# A minibinder against Peptostreptococcus holo-[acyl-carrier-protein] synthase

The target was holo-[acyl-carrier-protein] synthase from Peptostreptococcus, the enzyme that attaches phosphopantetheine to acyl carrier protein. The site spanned helices, strands and adjoining loops, where exposed hydrophobic side chains lay among charged ones.

Target sequence: MDIYGIGTDIIEIERIKNSLNKNLRLLDKMFSTEELIVLKEKNYKAESVAGNFSAKEAVVKSVGTGLRGFNLKDVQILRNDLNMPIVVPVGKFRNFLKEINVVDIKITISHSKNYATATAIALKK

Starting binder, 64 residues: MTAEEQLAIIDYKLREARAMAREARRTAWDGGQFPEQRRVEAPWIRKALRVLREEAREIREANQ

Backbone model:
């Protein structure tokens, strides 16, 4: 199993707060319903929202540019039984990953007081 | 946002989650791809359906 690509993203948590204060509908545009349940369990804290969003961006970067025609909501960041972040691709994004033979994507999410960051490693056979 | 608007959004999300459940059953991953996805995906979809139904019930009861 080899590395297909690596992606990272960093975002200011305050930028997320400001965007959400202006338009709460952004949550519905950025996140799937399942992801919103994850974030609801975290009380929609800005650092958690920013962390999940940065993970989506890191995942997209890990598989390269030109991912036209899929919804960012298809890049789902959920939690497993150990409460670890896990990528659950759906829709057109799932189909894209099959086409390029990416068989798994590993992620980690961290945040500090002011920033959220994530790293993604896409794996191929 | 009005109760009717909230319920319309919940109804849309319920339809979306049901469609995802059907798609997950039809487009099974082969055994080598995303080995934990099937185990993680279905429970989260079931949880989302449960939460959305409860939210809709609460909105309807509060607006009787």
């Amino acid at each position: 199993m080899d590395i297909y690509g690596i992606g990272t993203d960093i975002i200011e948590i305050e930028r997320i707060k400001n965007s959400l204060n202006k338009n709460l509908r952004l949550l519905d545009k950025m996140f799937s319903t399942e992801e919103l349940i994850v974030l609801k369990e975290k009380n929609y804290k800005a650092e958690s929202v920013a962390g999940n969003f940065s993970a989506k961006e890191a995942v997209v970067k890990s598989v390269g540019t030109g991912l036209r025609g899929f919804n960012l909501k298809d890049v789902q960041i959920l939690r497993n039984d150990l409460n670890m972040p896990i990528v659950v691709p759906v829709g057109k994004f799932r189909n894209f990953l099959k086409e390029i033979n990416v068989v798994d994507i590993k992620i980690t999410i961290s945040h500090s007081k002011n920033y959220a960051t994530a790293t993604a490693i896409a794996l191929k056979k | 946002m009005t109760a009717e608007e909230q319920l319309a959004i919940i109804d849309y999300k319920l339809r979306e989650a049901r469609a995802m459940a059907r798609e997950a059953r039809r487009t099974a991953w082969d055994g080598g791809q995303f080995p934990e996805q099937r185990r993680v995906e279905a429970p989260w979809i079931r949880k989302a359906l449960r939460v959305l139904r409860e939210e809709a019930r609460e909105i309807r009861e509060a607006n009787q």

The binder met the site with two helices and the loop between them. All structures and outcomes here were computed from predictions of the interface, not measured. Each mutant was built on and compared with the reference, meaning the best design up to that point.

## The loop and the adjoining part of helix 2

Under F34→T, the predicted interface became far weaker. In the starting design, this loop phenylalanine lay against target P89, L97 and V102 through I105, and its backbone hydrogen-bonded to that of target V103. The mutant could not be placed reliably, which suggested that the starting design depended on the ring's broad hydrophobic contact.

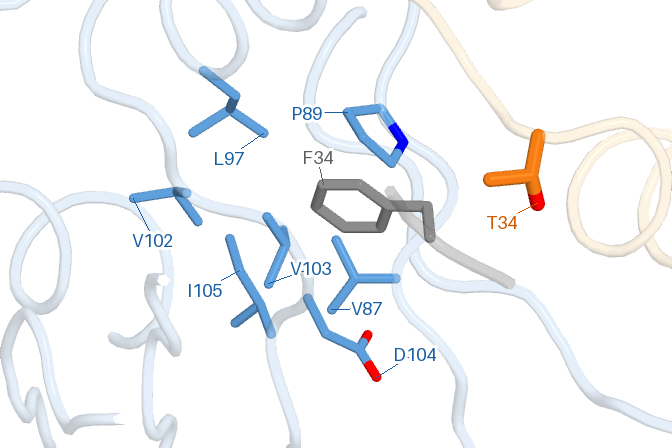
F34→T laid onto the reference pose, with the old side chain gray, the new one orange and target residues, including P89, L97 and V103, blue. The close-ups each come from a single predicted structure, whose polar contacts are dashed; some don't hold up in repeat predictions, and the text doesn't count them.

When it came to F34→S, modelled binding got far worse, and the starting design remained the reference. Serine offered even less nonpolar surface than threonine to the patch around target P89 and L97, and again no dependable binding geometry emerged.

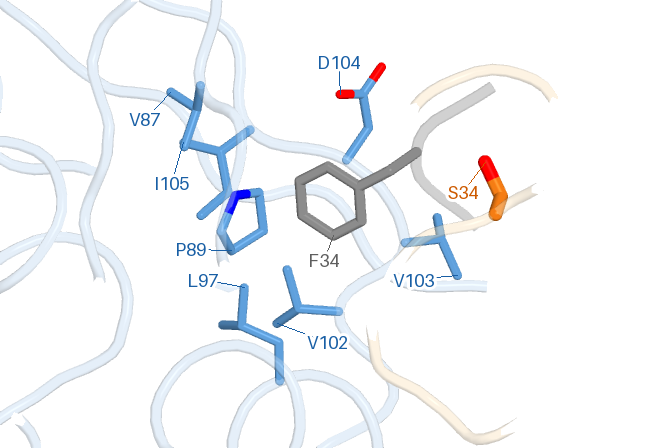
F34→S laid onto the reference pose, near target P89, L97 and V103.

Due to P43→R, the predicted interaction was reinforced, and this mutant became the reference. The proline in helix 2 had no lasting target contact, whereas arginine formed a salt bridge with target D81 and a hydrogen bond to the backbone of target N80. Binder Q37 also gained contacts with target I86 and D104, while the loop lost some with target V102 and V103. Both charge pairing and the removal of a proline from a helix may have helped.

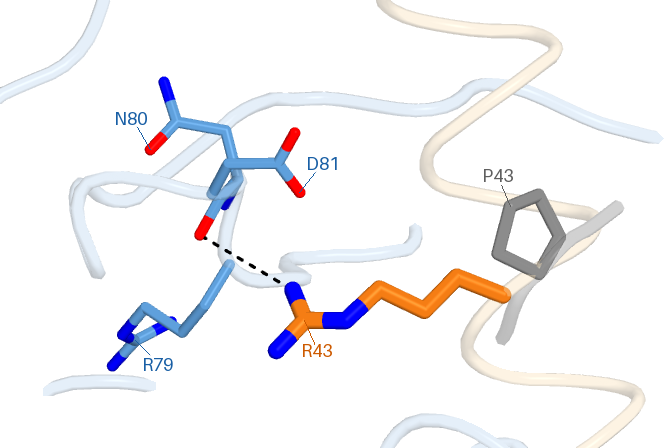
P43→R beside target R79, N80 and D81.

In silico, the affinity of the E41→T + I45→P mutant declined steeply relative to the reference. On helix 2, E41 had rested against target V88 and I45 against target E34, but the mutant had no trustworthy placement. A mid-helix proline plausibly distorted the binding face, although the two replacements were not separated.

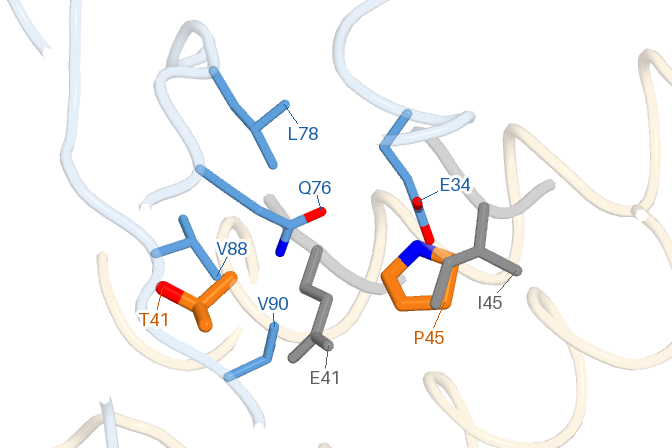
E41→T + I45→P near target E34, L78 and V88.

## Helix 1 near target D28 and T33

E16→L + A28→D made predicted binding far weaker. Binder E16 had hydrogen-bonded to target T33, which a leucine side chain cannot do, while A28 in the loop had no regular partner. The mutant's position on the target was uncertain, and either the lost bond or the added loop charge could have contributed.

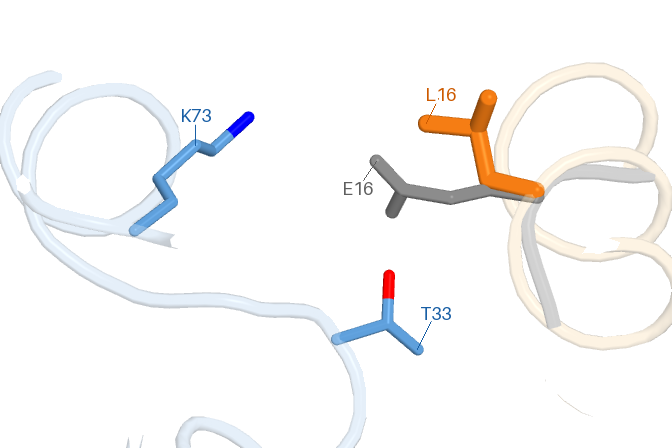
E16→L laid onto the reference pose, near target T33 and K73.

Under I9→Y, the modelled interface became stronger, and the replacement joined R43 in the reference. Isoleucine had made no consistent contact, but tyrosine lay against target D28 and hydrogen-bonded to it. Its length and hydroxyl probably suited this acidic edge of the site. Nearby, binder K13 gained a hydrogen bond to target T33, though it also approached the like charge of target K73.

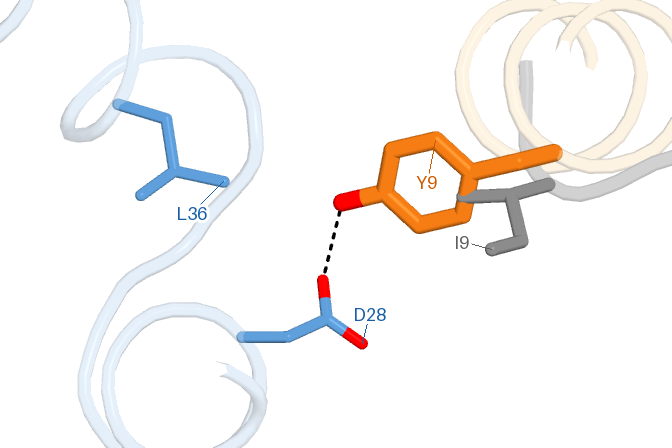
I9→Y beside target D28 and L36.

## The surface from target N80 to D104

As for E36→H, computed binding stayed about where it was, and the reference was retained. This helix 2 glutamate had hydrogen-bonded to target N80 and touched target I86. Histidine maintained neither contact, so both appeared dispensable.

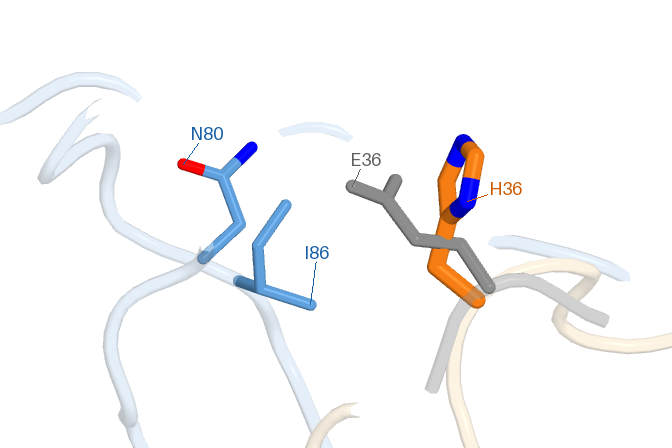
E36→H near target N80 and I86.

With M20→L + F34→T, the predicted interaction was essentially undisturbed, and the pair was not carried forward. On helix 1, leucine preserved methionine's packing against target E34 and V90. Threonine kept only target D104 from the ring's broad footprint, but binder Q33 shifted from target V103 to target R94 and the P89 backbone, and binder V40 reached target V88. These contacts may have compensated. Why F34→T was tolerated here remained unclear, since Y9, L20 and R43 all distinguished this mutant from the first.

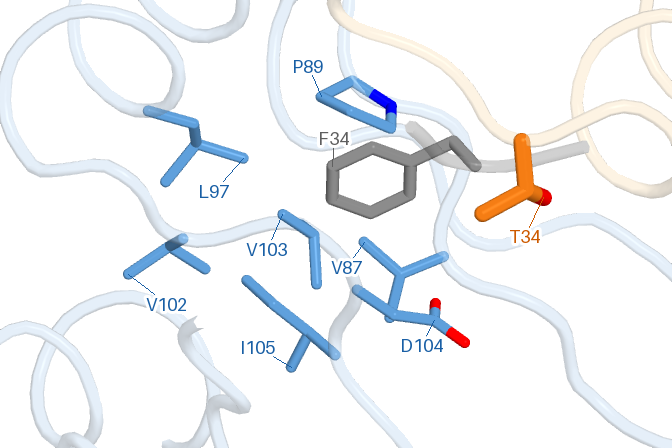
F34→T from the pair with M20→L, near target P89, V103 and D104.

The computed affinity of the E41→R mutant was on par with the reference, which kept E41. Arginine still lay against target V88 and also reached target V90. Tolerance of a reversed charge suggested that the side chain's aliphatic stem mattered more than its tip beside these valines.

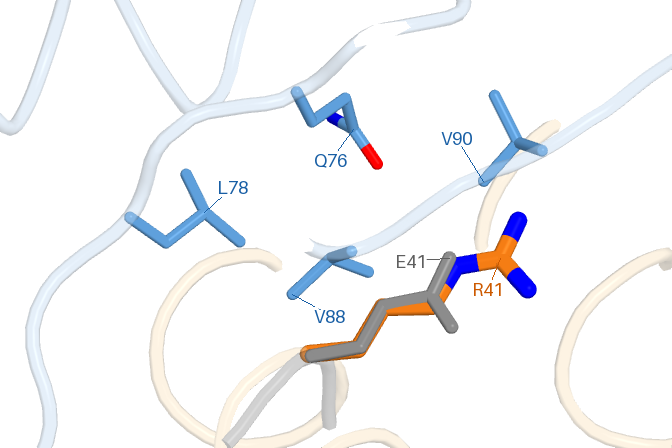
E41→R beside target V88 and V90.

## Helix 1 along target T33, E34 and K73

E16→Q made predicted binding no different to speak of, and it was not adopted. Glutamine preserved the hydrogen bond to target T33 but gave up the salt bridge that E16 made with target K73 in this reference. The negative charge therefore seemed optional.

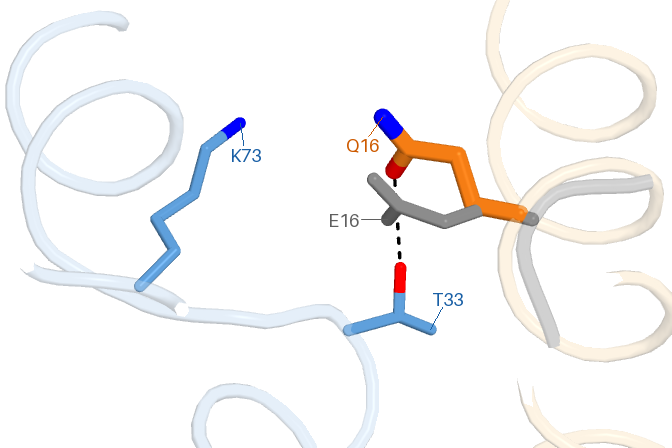
E16→Q near target T33 and K73.

Under E16→L + E36→M, the modelled interface became far weaker. The nonpolar side chains could not reproduce the polar bonds of E16 to target T33 and K73 or of E36 to target N80, and no reliable complex emerged. Because position 36 had tolerated histidine, and E16→L had featured in an earlier large loss, leucine was the likelier cause, although it was never tested alone.

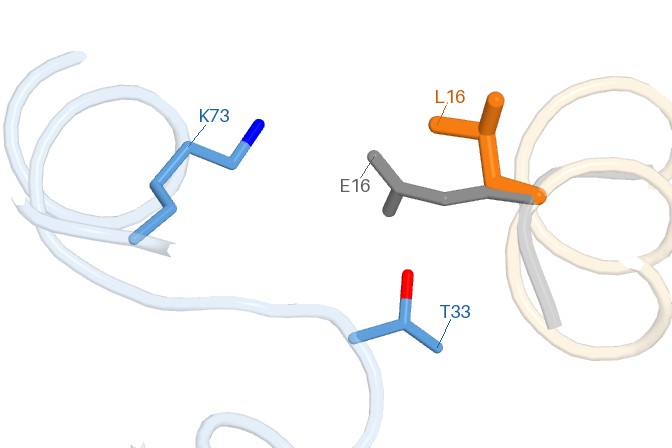
E16→L from the pair with E36→M, laid onto the reference pose near target T33 and K73.

When it came to K13→H, predicted binding got far worse. Lysine had formed a salt bridge with target D28 while touching and hydrogen-bonding to target T33. The shorter, mostly neutral histidine probably could not span these partners, though the mutant's placement was too uncertain to show it.

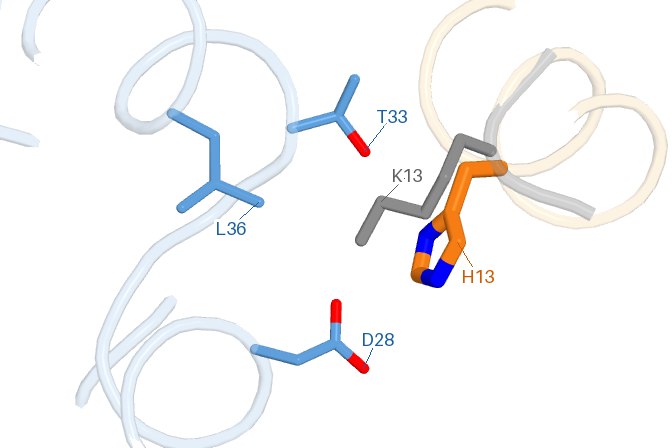
K13→H laid onto the reference pose, near target D28, T33 and L36.

Due to E16→T, the computed interaction was undermined, so E16 stayed. Threonine only grazed target T33, losing that hydrogen bond along with the salt bridge to target K73. Since glutamine had lost the salt bridge without evident cost, this position appeared to need a polar group with enough reach for target T33.

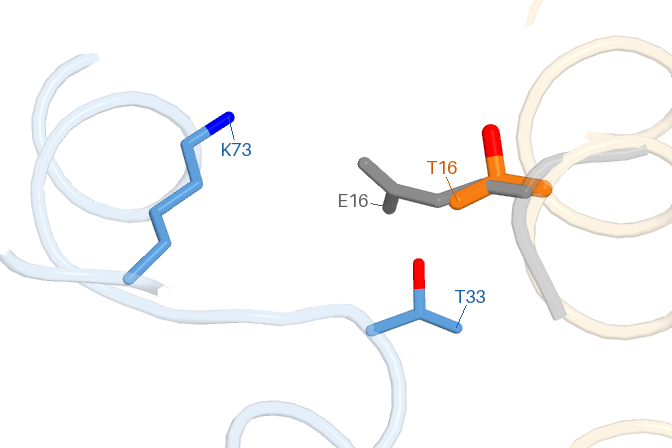
E16→T near target T33 and K73.

In silico, the affinity of the M20→N mutant roughly matched the reference, which kept M20. Asparagine lost the packing against target V90 but stayed against target E34 and added a hydrogen bond to it. A polar contact may thus have offset a hydrophobic one.

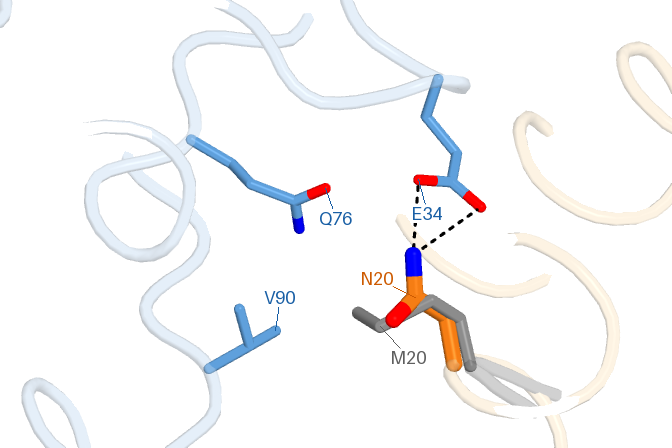
M20→N near target E34, Q76 and V90.

## Both helices and the connecting loop

Y12→E + F34→T made predicted binding stronger, and both replacements entered the reference. On helix 1, Y12 had only brushed target K73, and glutamate found no stable partner. In the loop, threonine again touched only target D104, while binder Q33 bonded to the backbone of target P89 and binder V40 met target V88. Binder K13 traded its hydrogen bond to target T33 for packing against target L36, and binder E16 lost its salt bridge to target K73.

These contacts did not clearly explain the gain. The neutral result of M20→L + F34→T hinted at a role for E12, perhaps a longer-range attraction to target K73, but no mutant isolated it.

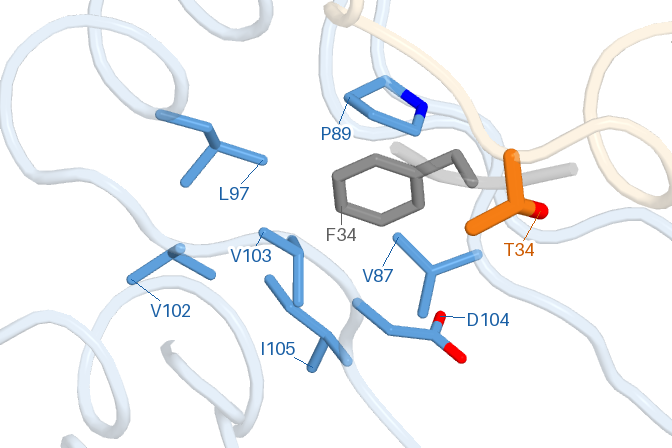
F34→T from the pair with Y12→E, near target P89, V103 and D104.

Under I45→Y, the predicted interface became weaker, and isoleucine was kept. It had packed against target E34 from helix 2, whereas tyrosine made only glancing contact. Binder M20 also lost its hold on target E34, despite gains by helix 1 around target T33 and K73. The bulky ring may have fitted poorly where both binder helices met the same target residue.

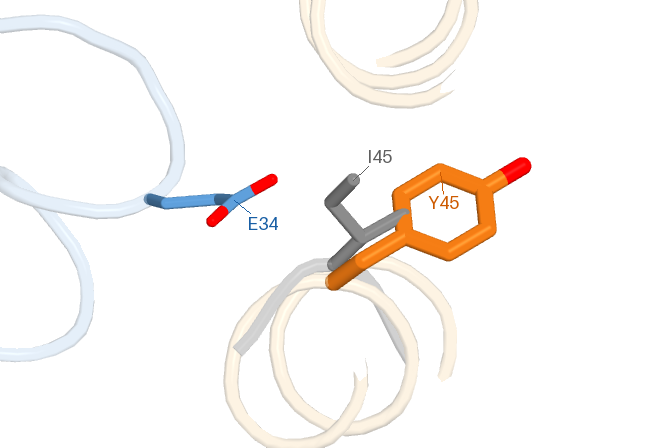
I45→Y beside target E34.

As for Q37→W, modelled binding got worse, and the reference stood. This helix 2 glutamine had touched target V88 and hydrogen-bonded to target D104 and the V87 backbone. Tryptophan kept the backbone bond and spread over target P89, V103 and D104, but lost the other hydrogen bond and the V88 contact. Binder E41 gained a salt bridge to target R94 as binder D30 lost one, and binder Q33 released the backbone of target P89. The added bulk apparently disturbed a polar network worth more than the new packing.

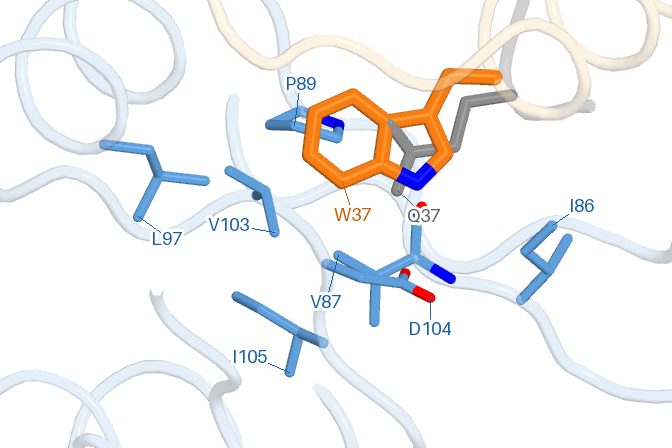
Q37→W among target V87, P89, V103 and D104.

## The interface as a whole

The best design carried I9→Y + Y12→E + F34→T + P43→R, and its predicted binding was far better than that of the start, with a confidently modelled interface.

Final sequence: MTAEEQLAYIDEKLREARAMAREARRTAWDGGQTPEQRRVEARWIRKALRVLREEAREIREANQ

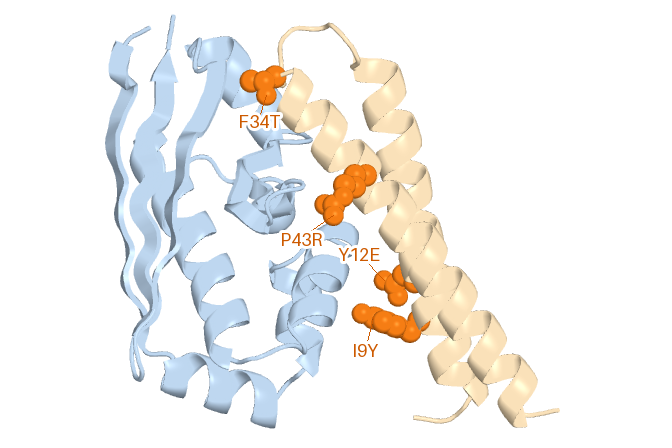
The final complex, with the target pale blue, the binder pale orange and the side chains that differ from the start as orange spheres.

On helix 1, the predictions favored long side chains with polar ends: tyrosine at 9 and lysine at 13 facing target D28, and glutamate or glutamine at 16 reaching target T33. On helix 2, they favored glutamine at 37, a compact hydrophobic isoleucine at 45, and arginine over proline at 43, although the arginine's contacts did not persist in the final model. Positions 20, 36 and 41 each accepted a change of chemistry.

Binder W44 sat among target E34, I37, V38, E41, L78 and R79. Salt bridges joined binder D30 to target R94 and K98, binder K47 to target E41, and binder E55 to target K40. These positions were never varied, so the case for keeping them rested on modelled contacts alone.

The predictions disfavored histidine at 13, threonine at 16 and large aromatics at 37 or 45. Leucine at 16 and proline at 45 were also suspect, though tested only in pairs. A small polar residue at 34 was very costly in the starting design, and threonine was tolerated there only alongside Y9, R43 and a further helix 1 replacement.